Client: The site on this DinB family protein from Actinomycetes mixes greasy side chains with arginines and exposed backbone. How can a minibinder satisfy them all?

Target: MSTDLDLAVALLRATPTHENRPEAQLRGWASIALAYGDELAAAPDDEDVRIVERDGGVRDGELLLAEYRRATVTLYRDALARMEKLAARRGWPVTSDGLRKAAVAHELAHHRLDVRELNRRLGHTAARLGPFRLRGHVAGADEIVAHRFAHHRSGLGVSPLRLTAALAEGNR

Starting binder: MRYKFKINVPYDEEGNKIFDKHFKNGLSEELIEKFGFELAEFLYKEGLTNATVYVYIYEEKPSGRWVFANMLEIEIQ

In silico complex, binder last:
């Protein structure tokens, strides 16, 4: 099956702004995003967050496992249960605690991620005109960082990138 | 699909004047249509030089929450 690099490239390709970009470009960006996730995971985690659990993560057009707001991560146990069932059907060794840790870590990654630094590493200069330079964010790159960070911090038995890809396949 | 924009201009006398004049209530529909080089030109004409401006773009999810979706960095020399 696909590597995390392959899955990260697929994530970028599925993002509307990247439909016609060369494979090599997407692969380069995916590689940098994964490496940044590795680096963030190696740094100390000094901040406390409050964790609460609720239902209501299964929504029209969205399966919301968690969200971060004002130093609180909300876990949506109904959505998490769906993800657990998906992993079980695939025979993947995903525990409830591992998935919860991954969901918390994913949200923390978005909070801790320095988008300006990510963009600098990605080196995407969208355009130049006279005295003006535009540098764009590579849409989807921050999700790659968050998934990789979550994998490291949770020790989840399967990559979150693979879980997310499987969810897209199974949710019709 | 709904989008919300947040603009970050340099925190100095020039940037503060431009922010107060044009952006304190968010980006206008007219300025959103000037995205990219047109926005850069607009800022330049308003007096912003040797500066970097960041535009943060948030997408509203079906639940009503706003999630970071994209960013544009505009460098004006």

Consultant: The starting design pairs its third strand with a target strand and lays its second helix over the neighboring hydrophobic residues. All structures here are models, and every binding outcome is predicted from them rather than measured. Each trial is compared with the baseline, the best design so far.

Client: The first trial is S63L, at a binder loop serine with no steady target contact. What happens?

Consultant: Predicted affinity is lower. The complex cannot be modeled confidently, so the cause is unclear.

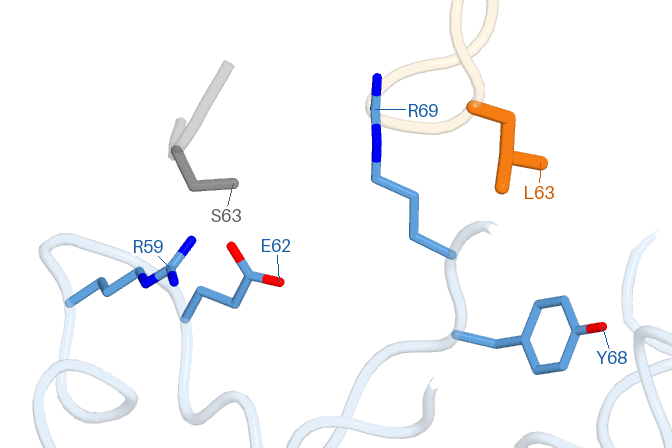
S63L overlaid on the earlier pose near target Arg59 and Glu62, with the old side chain gray, the new one orange and target residues blue. Each close-up shows one of several predicted models, with close polar atoms joined by dashes; a bond that most other predictions lack is treated as absent in the text.

Client: What about P62K next door? That proline also lacks a lasting contact.

Consultant: Predicted binding is essentially unchanged, and the baseline stays. The pose is uncertain, so no interaction can be assigned to the lysine.

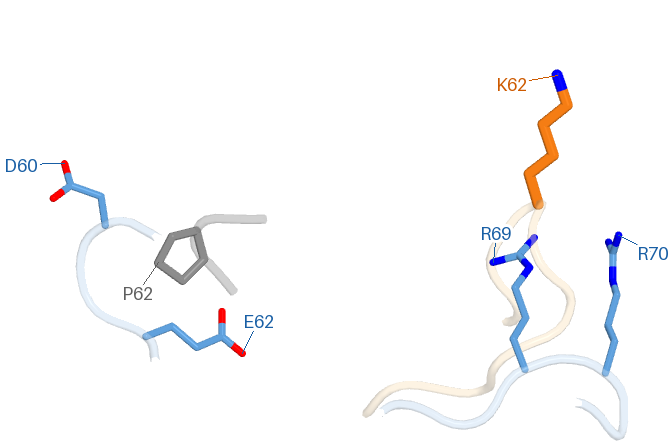
P62K overlaid on the earlier pose near target Asp60 and Glu62.

Client: And N8K with R65K? The binder's loop residue Asn8 has no steady contact, while Arg65, on strand three, grazes target Glu67.

Consultant: The calculation disfavors the pair. With no reliable pose, neither mutation can be singled out.

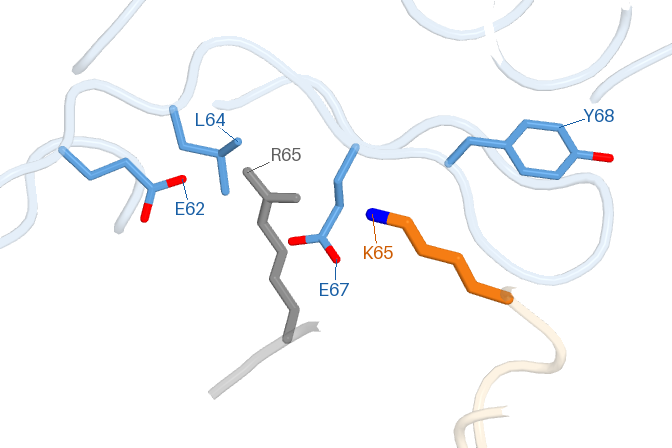
R65K overlaid on the earlier pose near target Leu64 and Glu67.

Client: F37H changes a residue on the binder's second helix that rests against target Ala127, Arg128, Leu129, Phe132 and Leu134.

Consultant: Predicted binding is reduced. No dependable pose emerges, but histidine's smaller, polar ring probably suits this mostly hydrophobic patch less well.

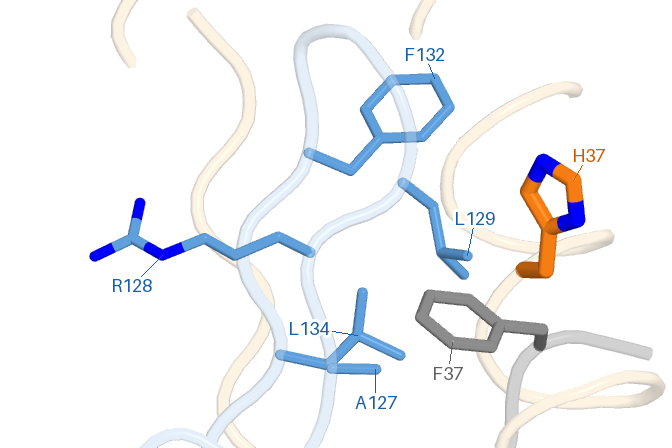
F37H beside target Leu129, Phe132 and Leu134.

Client: And F37N, in that same patch?

Consultant: It is predicted to destabilize the complex. The pose is again uncertain; a short, polar amide presumably cannot replace the phenyl ring's packing.

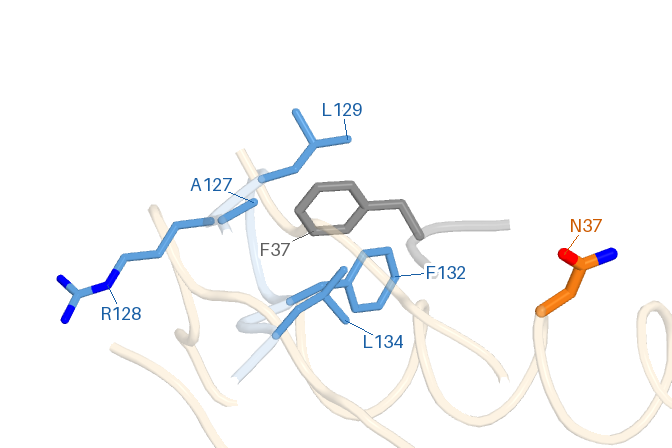
F37N overlaid on the earlier pose near target Leu129, Phe132 and Leu134.

Client: Next come F5M and N70S. Phe5, on the binder's first strand, makes no steady contact, and Asn70, on its third, brushes target His137.

Consultant: Predicted affinity is higher, and both enter the baseline. Met5 has no steady contact either, Ser70 still brushes His137, and binder Tyr44 gains packing against target Pro131. These small differences don't reveal which mutation helps.

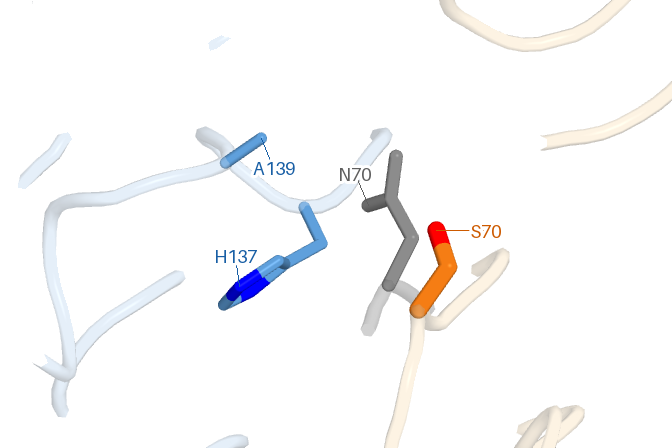
N70S beside target His137 and Ala139.

Client: How about F37Y, Y44E and E75A together? Phe37 occupies its patch, and Tyr44 covers target Pro131 and Phe132. Binder Glu75 pairs its backbone with target Arg133 and forms salt bridges to Arg133 and Arg135.

Consultant: Predicted binding is reduced, with no trustworthy pose. Adding polarity to the hydrophobic face and removing a charge partner for the arginines could each contribute.

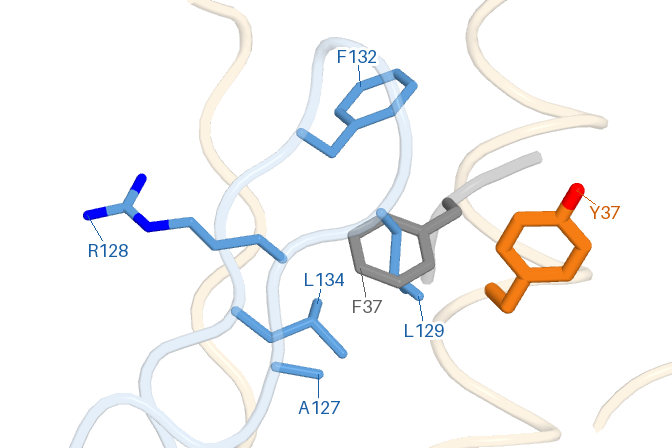
F37Y beside target Leu129, Phe132 and Leu134.

Client: E46R reverses a charge on the binder's second helix, at a position without steady target contact.

Consultant: The calculation favors it, so it is carried forward. Arg46 forms no lasting contact itself. Elsewhere, binder Glu29 gains a salt bridge to target Arg21 and a hydrogen bond to His124, and binder Tyr56 hydrogen-bonds to target Arg116. Salt bridges from binder Arg65 to Glu67 and binder Glu75 to Arg135 disappear. The effect seems indirect.

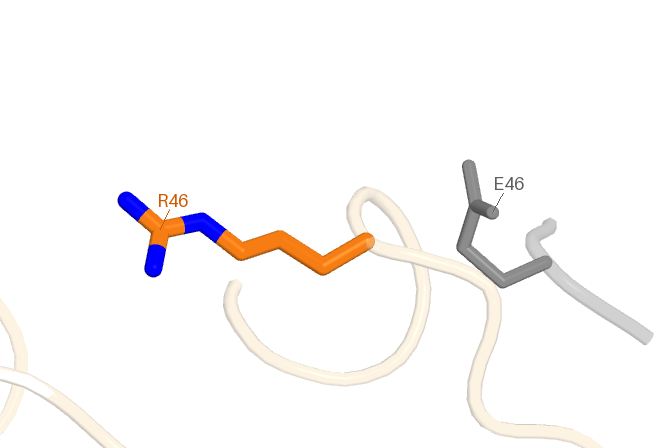
E46R, with the old binder overlaid on the new pose and no target residue close enough to draw.

Client: S70N restores the binder's original asparagine, where serine only skims target His137.

Consultant: Predicted affinity is much higher, and Asn70 returns to the baseline. It lightly touches target Thr17, His137 and Ala139. Its longer side chain may fit here better, though such faint contacts hardly explain so large a gain. In hindsight, F5M may have driven the earlier pair's improvement, but it never appears alone.

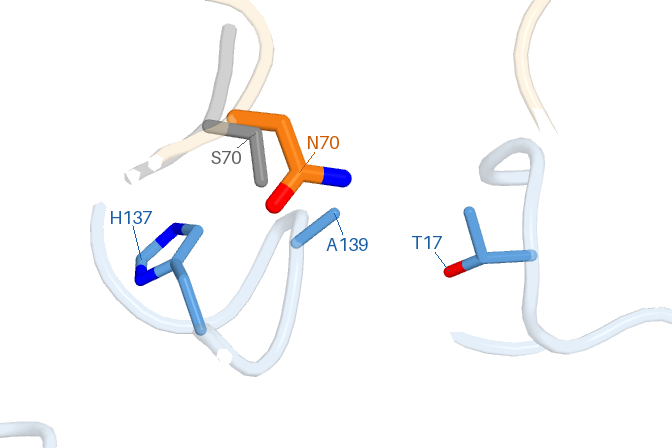
S70N beside target Thr17, His137 and Ala139.

Client: What of F42Y with K61L? Phe42, on the binder's second helix, has no steady contact; Lys61, on its second strand, grazes target Glu62.

Consultant: Predicted binding is about the same, so neither is kept. Tyr42 stays out of steady contact, Leu61 leans on Glu62, and binder Ser63 gains a backbone hydrogen bond with target Asp60. The extra contacts bring no evident net benefit.

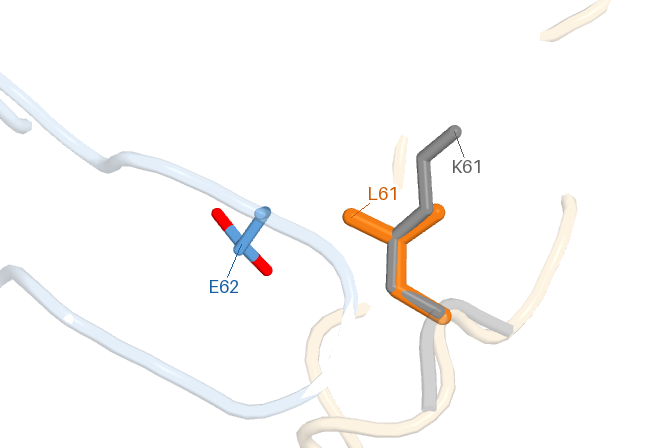
K61L beside target Glu62.

Client: And H22Y, where the binder's first helix has no persistent contact with the target?

Consultant: Predicted binding is effectively unchanged, as is the baseline. The tyrosine finds no partner on the target either, which probably explains the indifference.

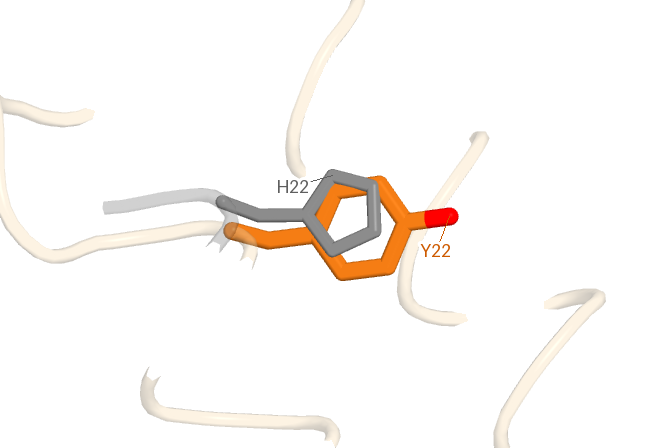
H22Y, with no target residue close enough to draw.

Client: Suppose K61L comes alone, replacing the lysine that grazes target Glu62?

Consultant: Predicted affinity holds roughly level, and the baseline stands. Binder Leu61 and Ser63 both settle against Glu62. The lysine's charge apparently contributes little, despite the nearby acid.

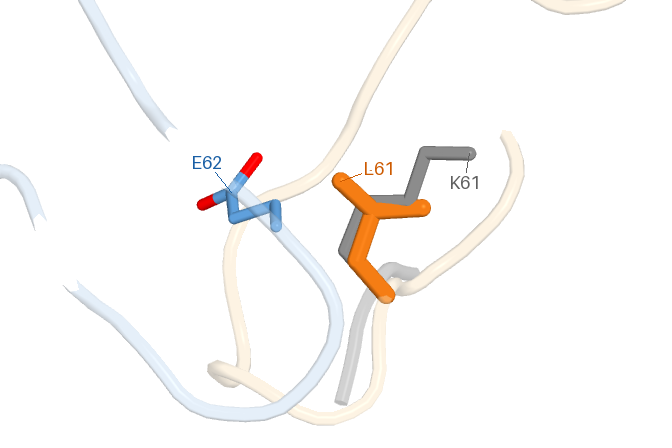
K61L on its own beside target Glu62.

Client: Now K61L joins G15M and E73D. Gly15, in the binder's first helix, has no steady contact. Glu73, on strand three, meets target Arg135 through a backbone hydrogen bond, packing and a salt bridge.

Consultant: This combination is predicted to stabilize the complex and becomes the baseline. Asp73 keeps only the backbone bond, Met15 makes no steady contact, and Leu61 just skims Glu62. Binder Ser63 gains a backbone bond to target Asp60 and packing on Glu62, while binder Phe68 leaves target Asp142. Since K61L alone is neutral, the other mutations probably matter, perhaps through methionine favoring a helix more than glycine does, but neither is isolated.

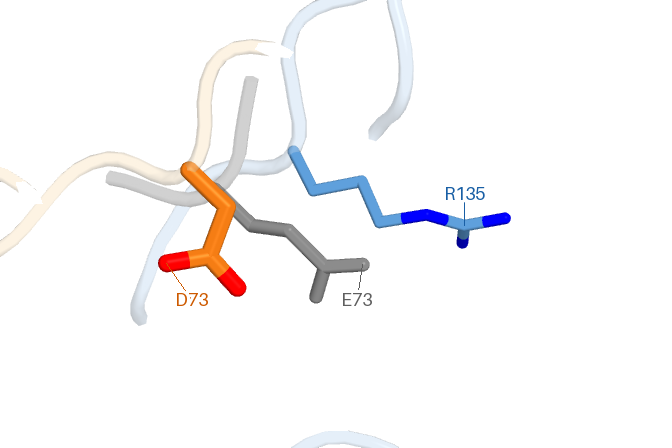
E73D beside target Arg135.

Client: What about F37Y, Y44F and L61M? Phe37 fills the hydrophobic patch, Tyr44 lies on target Pro131 and Phe132, and Leu61 skims target Glu62.

Consultant: Predicted affinity is lower. Phe44 and Met61 preserve their predecessors' contacts, but Tyr37 loses target Ala127 and Arg128, and binder Ser63 stops packing on Glu62. The added hydroxyl at 37 may fit poorly, consistent with the other polar replacements there, though the accompanying mutations leave that unproven.

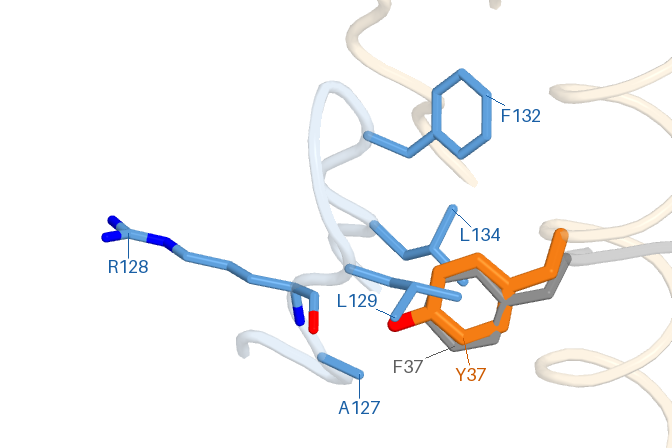
F37Y, made with Y44F and L61M, beside target Ala127, Arg128, Leu129, Phe132 and Leu134.

Client: And I32T with D73S? Ile32, on the binder's second helix, brushes target Thr17, and Asp73 bonds to Arg135 through its backbone.

Consultant: The pair is disfavored by the calculation. Thr32 loses that light contact, while Ser73 retains the backbone bond. Binder Met71 gains a backbone bond with target His137 but leaves Val115; binder Phe68 regains Asp142, and Ser63 comes off Glu62. Lost hydrophobic packing or lost negative charge near Arg135 could be responsible.

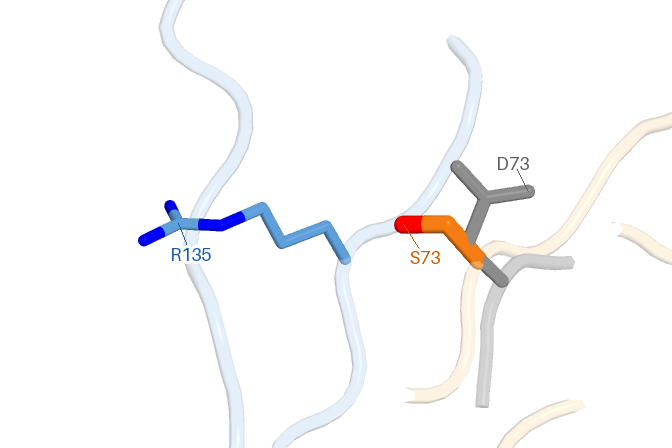
D73S beside target Arg135.

Client: Which design comes out best overall?

Consultant: The one carrying F5M, G15M, E46R, K61L and E73D. Its predicted affinity is much higher than the starting design's, and its interface is modeled confidently.

Final binder: MRYKMKINVPYDEEMNKIFDKHFKNGLSEELIEKFGFELAEFLYKRGLTNATVYVYIYEELPSGRWVFANMLDIEIQ

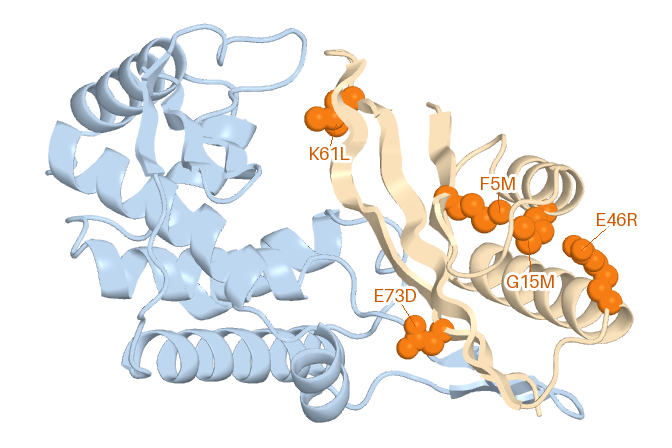
The final complex, with the target pale blue, the binder pale orange and side chains that differ from the start as orange spheres.

Client: So what does this target want from a binder?

Consultant: The predictions favor phenylalanine at binder position 37, against target Leu129, Phe132 and Leu134, with aromatic Tyr44 covering Pro131 and Phe132. Binder Asp73, Glu75 and Gln77 pair their backbones with target Arg135, Arg133 and Pro131, while hydrophobic Met71, Ile74 and Ile76 pack alongside. In the best model, acidic Glu29 and Glu75 answer target Arg21 and Arg135, and binder Ser63 hydrogen-bonds to target Asp60 and Glu62. Asparagine is preferred over serine at 70.

The calculations argue against polar replacements at 37 and leucine at 63 and, less firmly, against removing the acids at 73 and 75. Positions without direct contact also deserve attention, since Arg46 improves predicted binding without steadily touching the target.